Scientist: How does a nanobody grip a surface where hydrophobic side chains lie among charged ones, many of them arginines? That is the problem on MsmD, the putative methanesulfonate monooxygenase ferredoxin reductase subunit of Methylosulfonomonas methylovora.

The target is: MTSLARADDLAAAPLARENCAVSVETKSGVFGFDCAPGETLLYAGLRHGLTLPHECATGTCGTCRARVMTGEVDVAWEEAPGAARFKRDKGDVLLCQTRAVGDCVLRVPAEVAAKPARHQIPAYRTGLMENIRRLTGDVISFEVALSAPMDFDAGQFVVVEAPGLEGARAYSMVNFTRSADRIELVVKRKPSGGFGDWLFGATAEGAKVKVFGPLGRATFHADEHKNLLMIAGGSGIAGMMSILASAAEADHFRTRKGYLFFGVRTLADGFYLQEFAQRVVEAQGNLEVTLALSHEDPAGADHPDHPGVKLASGMVHEVAGRAMAGRYDDLIAYVAGPPPMVDGALRTLITQGGLSPSAIRYDKFG

The starting nanobody, numbered sequentially along its chain, is: QVQLQESGGGLVQAGGSLRLSCTTSGFSFSWHAFSWFRQAPGEEREFVGAISYSGGSTDYRDSVKGRFTISRDNAKNTFYLQMNSLKTEDTAVYYCAASYYDYQMLPQNYELWGQGTQVTVSS

Predicted structure:
């Protein structure tokens, strides 16, 4: 488990009492940074402006793989899913789950840059929980009033650690604004999910949280001048809301097309529908939004209360595949949601759509 | 050492056929899925098709479906791409790739690659 602060973990290996010097050997050169006591190697490198490889930043994906060449480290979550194929006896670790015990040298088998253009450098912040609202029976939104402004690109996420709950959780920003002094996040409650349970409880409003970010590489940039395909399930819709806000600010849909497919089980499970309908009107025919219903056949092709939102029956990746036939020209796809949905969408985009790897940006939330 | 080696590339007229082979060593062939990718000059490496570790599931890029067939021969540790009705747009370097248990759709999800074989389709 990744922790933003660990004051009372007496069962773990000794942590460094002072900053440790870390040297990282990469395919593009050698870089150095300081790692603070209790800080993960990934977050230390990222806040120094290095483009270390990562996707989930929470132990699941394995993208932050490195090898410890010299020095002693402490691995916080040895059974992390992303480490399943690692050669631990060769020093393989996940940077997001590993802390320095002393000065160390790492090897990262990737191209890494220092502070490249367009790179939003992550930082630690605190924040106050505000405006906690239920959107559906199991979906809740909230805002975090940040201790310092944050710049982020649409599609990015933060990791949040709540008081009394172990581990940080990743959540995509729903909003978009430059130099944001608050962020909006959305959570779908899961069985045995501690953060969701805490949000549904009485004590979350006004609570102080720890935040690290912005993180993520599945970002929208209007100056790429591409048509947009957005495919989302569950709370994966959060980043799509941010992309739509950024696109509207840039007047992107004046000259480009957008297609949003939002997968839910039933009509009652849909949320943000009024916001989507408003974006469709603002785009003057260049944005199409479809709510895909996996467990319900809609009575008609249009939402009864939000006529700018279309309805279709089926899994979201299948609905998107049928609707997008012949429409993949000059397009970037953004996909976010549970792993099976993302995998199905990727298959469709590659086999039917013929999209290149650089034209597909995705986040798997598991 | 783990190795994948492509063979069977070459020059062929449009409408013709080629069969590519990917021979493997140094890992458990029967527990790996295999994919073919291709790359034309100045372009990104793109998915062509894949076969699951069991051989029970295949996927193909729509532009090659019906013309290309993927198969595997576990006894020979060899994975094949039969290319029929070739078109000039099929001209590329073809790469084989291996993934444990199930195939992946994106090239960044593979660590095991061959060195590539050139296929050139003339008009």
């Amino acid at each position: 488990m990744t922790s933003l602060a660990r004051a009372d973990d007496l069962a773990a290996a000794p942590l460094a009492r002072e900053n440790c010097a870390v040297s990282v050997e990469t395919k593009s050169g050698v870089f150095g940074f300081d790692c603070a006591p209790g800080e993960t190697l990934l977050y230390a490198g990222l806040r120094h402006g290095l483009t270390l490889p990562h996707e989930c930043a929470t132990g699941t994906c394995g993208t932050c793989r490195a090898r410890v060449m010299t020095g002693e480290v402490d691995v916080a979550w040895e059974e992390a899913p992303g480490a399943a194929r690692f050669k631990r006896d060769k020093g393989d670790v996940l940077l997001c789950q590993t802390r320095a015990v002393g000065d160390c040298v790492l090897r990262v088998p990737a191209e890494v840059a220092a502070k490249p253009a367009r790179h939003q450098i992550p930082a630690y912040r605190t924040g106050l929980m505000e405006n906690i609202r239920r959107l559906t029976g199991d979906v809740i939104s909230f805002e975090v009033a940040l201790s310092a402004p944050m710049d982020f690109d649409a599609g990015q996420f933060v990791v949040v650690e709540a008081p009394g709950l172990e581990g940080a959780r990743a959540y995509s920003m729903v909003n978009f604004t430059r130099s944001a002094d608050r962020i909006e996040l959305v959570v779908k409650r899961k069985p045995s999910g501690g953060f969701g349970d805490w949000l549904f409880g009485a004590t979350a409003e006004g609570a102080k949280v720890k935040v690290f970010g912005p993180l993520g590489r599945a970002t929208f940039h209007a100056d790429e001048h591409k048509n947009l395909l957005m495919i989302a399930g569950g709370s994966g819709i959060a980043g799509m809301m941010s992309i739509l806000a950024s696109a509207a600010e840039a007047d992107h849909f004046r000259t480009r097309k957008g297609y949003l497919f939002f997968g839910v089980r039933t009509l009652a499970d849909g949320f943000y529908l009024q916001e989507f309908a408003q974006r469709v009107v603002e785009a003057q025919g260049n944005l199409e939004v479809t709510l895909a219903l996996s467990h319900e056949d809609p009575a008609g092709a249009d939402h009864p209360d939000h006529p700018g939102v279309k309805l279709a029956s089926g899994m979201v990746h299948e609905v998107a595949g049928r609707a997008m036939a012949g429409r993949y020209d000059d397009l970037i796809a953004y996909v976010a949601g549970p792993p099976p949905m993302v995998d199905g969408a990727l298959r469709t985009l590659i086999t039917q759509g013929g999209l290149s790897p650089s034209a597909i940006r995705y986040d798997k939330f598991g | 050492q783990v190795q994948l080696q492509e063979s069977g590339g070459g020059l062929v007229q449009a409408g013709g056929s080629l069969r590519l082979s990917c021979t493997t060593s140094g890992f458990s062939f029967s527990w790996h899925a295999f994919s073919w990718f291709r790359q034309a000059p100045g372009e990104e490496r793109e998915f062509v098709g894949a076969i699951s570790y069991s051989g029970g599931s295949t996927d193909y890029r729509d532009s090659v479906k019906g013309r290309f067939t993927i198969s595997r021969d576990n006894a020979k540790n060899t994975f094949y791409l039969q290319m029929n009705s070739l078109k000039t747009e099929d001209t590329a370097v073809y790469y084989c790739a291996a993934s444990y248990y199930d195939y992946q759709m994106l090239p960044q999800n593979y660590e095991l690659w061959g060195q590539g074989t050139q296929v050139t389709v003339s008009s």

Colleague: The structures and binding effects are all model predictions, so experiments might show something different.

Scientist: With Met105 to His in CDR3, does the binder still hold on as well as before?

Colleague: No, it is predicted to hold far less well. Methionine rests against the target's Arg347 and Ile350, on a helix, while the histidine variant has no reliable placement. A shorter, more polar side chain may cover that surface poorly. The start remains our reference, the best design so far.

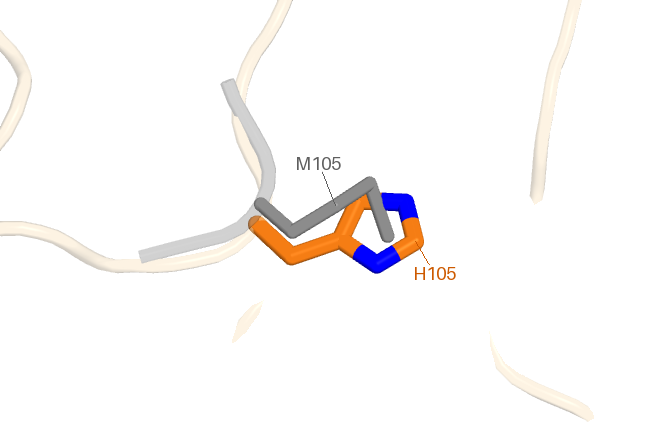
Met105 to His is overlaid with the old side chain gray and the new orange; target residues, blue in close-ups, are too distant to appear. Dashes in these pictures mark polar contacts in a single prediction; only those that persist from model to model count as bonds in the text.

Scientist: Does Asp59 to Tyr, in CDR2, do anything to binding?

Colleague: Yes, it greatly weakens predicted binding. Aspartate forms a salt bridge with the target's Arg347, which neutral, bulky tyrosine cannot replace. That may be why no convincing complex emerges, and Asp59 stays.

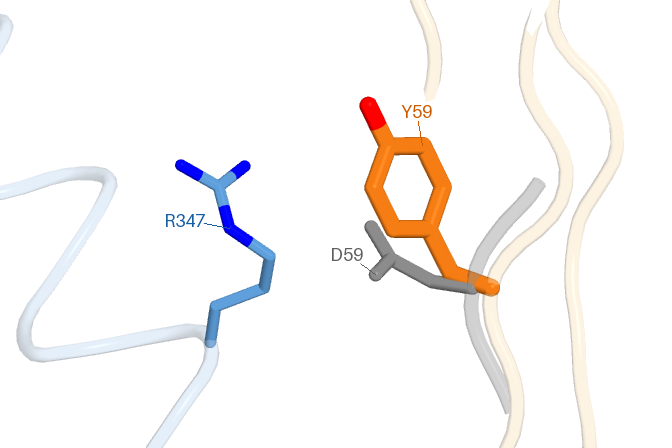
Asp59 to Tyr is overlaid beside the target's Arg347.

Scientist: Does Met105 to Trp cost us anything?

Colleague: No, it gains predicted binding and becomes the reference. Tryptophan keeps the contacts with the target's Arg347 and Ile350 and also reaches Asp343. Its broad ring probably covers more of the helix face.

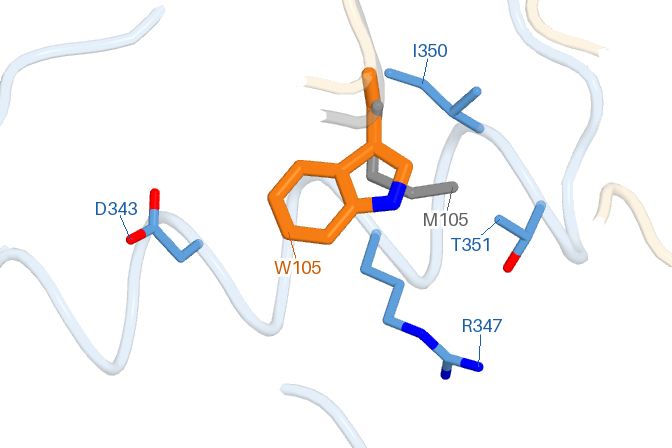
Met105 to Trp appears with the target's Asp343, Arg347, Ile350 and Thr351.

Scientist: Does the Pro107 to Ala variant hold on more tightly?

Colleague: Seemingly not; its modelled grip loosens sharply, leaving no dependable pose. This CDR3 proline sits against the target's Pro357, and its rigid ring may also shape the loop. We keep it.

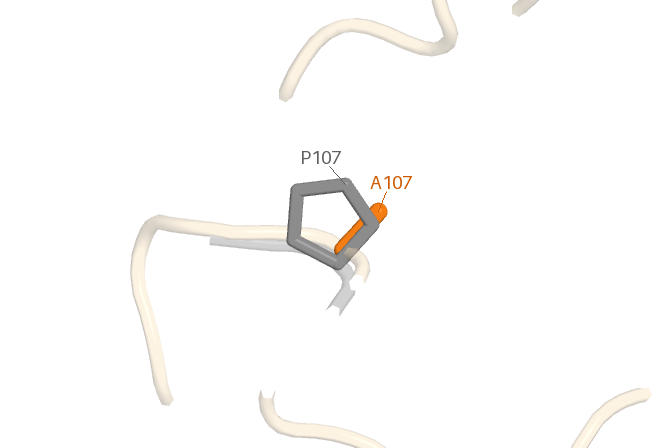
Pro107 to Ala is overlaid, with no target residue near enough to draw.

Scientist: With Trp105 in place, is Asp59 to Tyr tolerated without loss of affinity?

Colleague: No, predicted affinity again falls steeply, and the binder's placement is uncertain. Tryptophan apparently cannot make up for the salt bridge to the target's Arg347, so the reference stands.

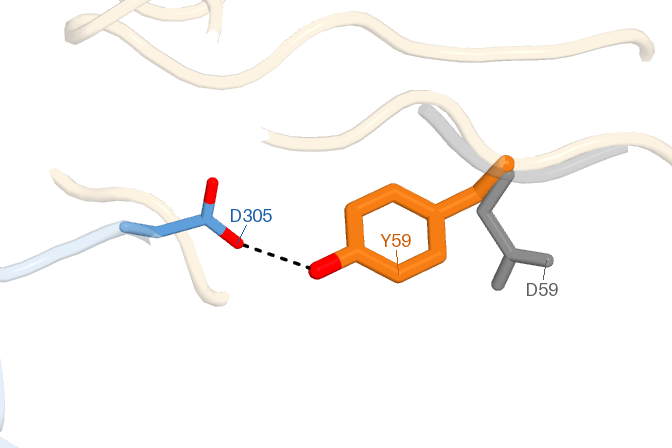
Asp59 to Tyr is overlaid near the target's Asp305.

Scientist: Will Trp31 to Gln, in CDR1, let the binder engage more strongly?

Colleague: Yes, more strongly in the prediction, making this the reference. Tryptophan has no steady target contact, whereas glutamine grazes the target's Lys87. The binder's Glu111 also gains a backbone hydrogen bond to the target's Lys27. A smaller, polar residue may suit this charged edge, though such light contact explains little.

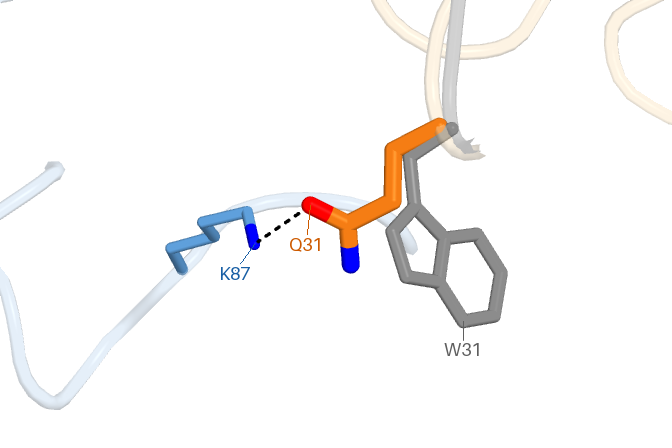
Trp31 to Gln is overlaid beside the target's Lys87.

Scientist: With Tyr100 to Thr in CDR3, does it still hold on as well?

Colleague: Yes, about as well, the model suggests. Tyrosine leans on the target's Arg85; threonine hydrogen-bonds to the target's Arg65 and, through its backbone, to Arg85. Elsewhere, the binder's Phe47 loses contact with the target's Ile350, and Glu111 its bond to the target's Lys27, but the binder's Lys65 escapes the like charge of the target's Arg347. These shifts may cancel, and Tyr100 stays.

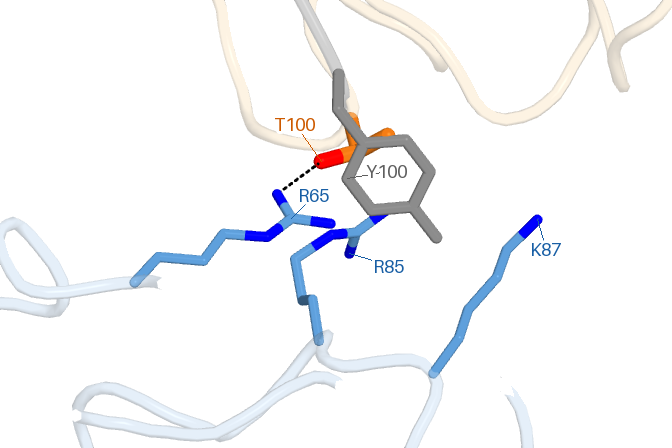
Tyr100 to Thr appears with the target's Arg65, Arg85 and Lys87.

Scientist: Does the neighbouring mutation, Tyr101 to Asp, do anything at all?

Colleague: Not really, it is predicted to be neutral. Tyrosine only brushes the target's Arg85, and aspartate finds no steady partner, so there may be little to lose. Contacts shift elsewhere, including loss of the bond from Glu111 to the target's Lys27. The reference is unchanged.

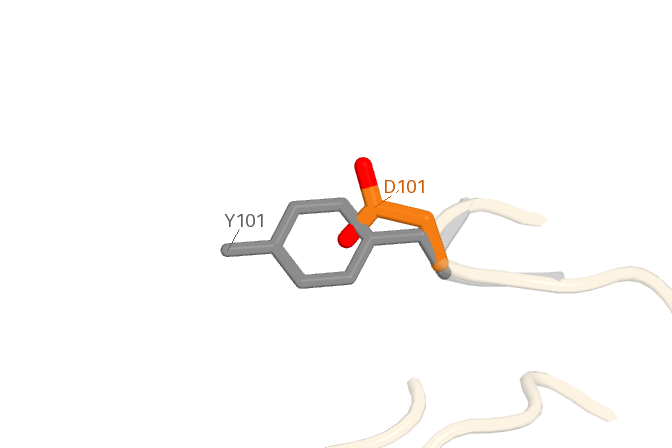
Tyr101 to Asp is overlaid, with no target residue in drawing range.

Scientist: Does Trp105 to Gln cost us any binding?

Colleague: Yes, much of the predicted binding is lost, with no trustworthy pose. Glutamine probably cannot match the ring's coverage of the target's Asp343, Arg347 and Ile350. As with histidine, a smaller, polar residue fares poorly, so tryptophan stays.

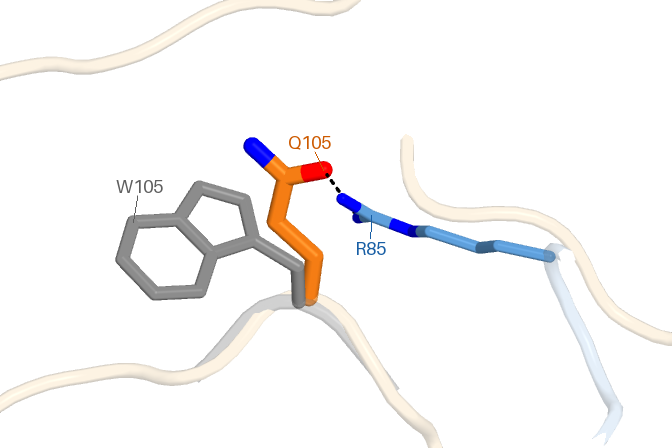
Trp105 to Gln is overlaid near the target's Arg85.

Scientist: Does pairing Gln104 to Asn with Asn109 to Asp, both in CDR3, tighten the hold?

Colleague: Seemingly not; the computed grip probably loosens, so neither is kept. Residue 104 loses a faint contact with the target's Lys364. Asp109 turns a light touch on the target's Tyr362 into a hydrogen bond, but lies near the target's Glu55. That repulsion may outweigh the bond and gains elsewhere, although this round cannot separate the mutations.

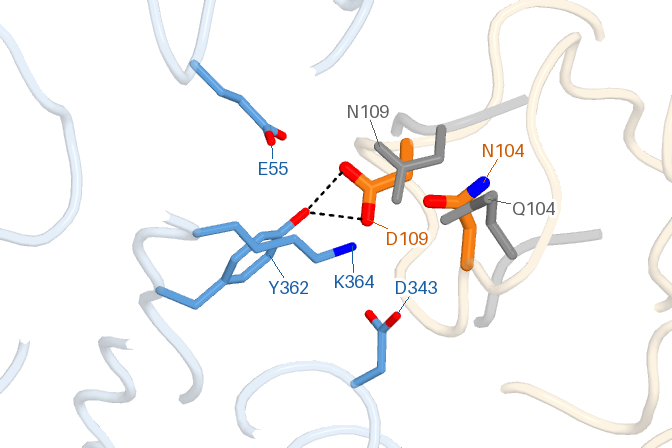
Gln104 to Asn and Asn109 to Asp appear with the target's Glu55, Asp343, Tyr362 and Lys364.

Scientist: Are Asn109 to Gln and Leu112 to Tyr tolerated together?

Colleague: Yes, and predicted affinity even improves greatly, so both enter the reference. Gln109 hydrogen-bonds to the target's Tyr362, which asparagine only skims, without bringing a negative charge. At the end of CDR3, Tyr112 lies against the target's Lys27 and Pro109, where leucine has no steady contact. Longer reach may help at both positions, but neither can be credited alone.

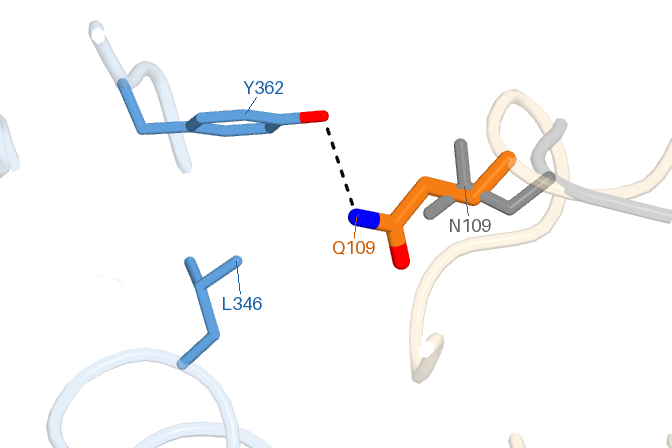
Asn109 to Gln appears with the target's Leu346 and Tyr362.

Scientist: On this background, will Trp105 to Gln let the binder engage more strongly?

Colleague: No, far less strongly by prediction, again without a credible pose. Tryptophan now touches the target's Leu346 as well as Asp343, Arg347 and Ile350, and the new contacts elsewhere apparently cannot replace it. It stays.

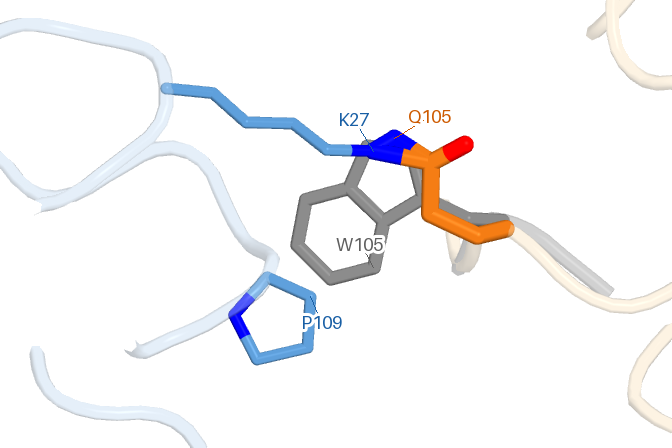
Trp105 to Gln is overlaid near the target's Lys27 and Pro109.

Scientist: With Pro107 to Phe and Gln108 to Tyr, does it still hold on as well?

Colleague: No, it is expected to hold far less well, and we keep neither. In the reference, Pro107 meets the target's Pro357 and Gln108 grazes the target's Tyr362; the variant cannot be placed reliably. Losing proline may be enough, as alanine suggests, but the tyrosine could contribute.

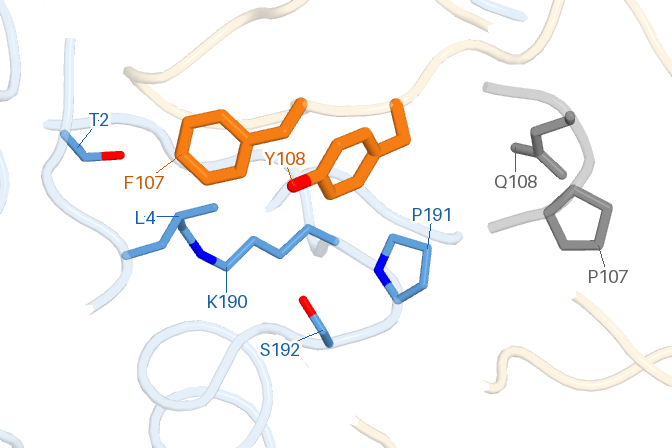
Pro107 to Phe and Gln108 to Tyr are overlaid near the target's Thr2, Leu4, Lys190, Pro191 and Ser192.

Scientist: Does Glu111 to Tyr, in CDR3, do anything to binding?

Colleague: Yes, it weakens predicted binding, so glutamate stays. Its salt bridge to the target's Arg65 and backbone bond to Lys27 give way to tyrosine packing against the target's Thr63, Arg65 and Pro109, with a hydrogen bond to Thr63's backbone. The binder gains hydrogen bonds elsewhere, but its Tyr100 and Tyr112 lose contacts. Charge pairing seems worth more here than added packing.

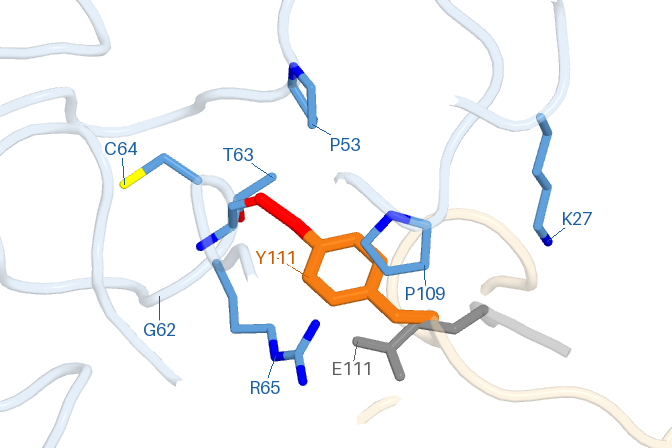
Glu111 to Tyr appears with target residues including Lys27, Thr63, Arg65 and Pro109.

Scientist: Which design ranks highest overall?

Colleague: The one combining Trp31 to Gln, Met105 to Trp, Asn109 to Gln and Leu112 to Tyr, predicted to bind far better than the start.

Its sequence is: QVQLQESGGGLVQAGGSLRLSCTTSGFSFSQHAFSWFRQAPGEEREFVGAISYSGGSTDYRDSVKGRFTISRDNAKNTFYLQMNSLKTEDTAVYYCAASYYDYQWLPQQYEYWGQGTQVTVSS

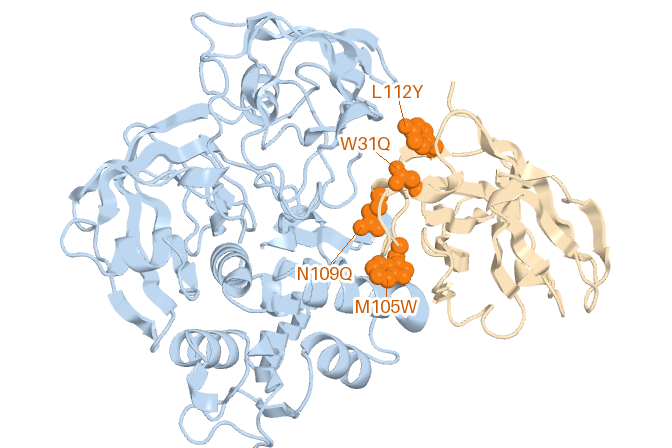
The whole complex shows the target pale blue, the binder pale orange and the side chains that differ from the start as orange spheres.

Scientist: So what does this target want from a binder?

Colleague: The predictions favor a hydrophobic centre, with a broad aromatic at binder position 105 against the target's helix and proline at 107 against the target's Pro357. The binder's Phe47 and Leu106 pack alongside, though no round tests them. They also favor acidic residues at binder positions 59 and 111, facing the target's Arg347 and Arg65. Around these, they prefer glutamine to tryptophan at 31, and a neutral hydrogen-bonding glutamine at 109 together with tyrosine at 112. Positions 100 and 101 each tolerate the mutation tried.

They argue against smaller polar residues at 105, replacing Pro107, trading either salt bridge for tyrosine and, more tentatively, placing negative charge near the target's Glu55.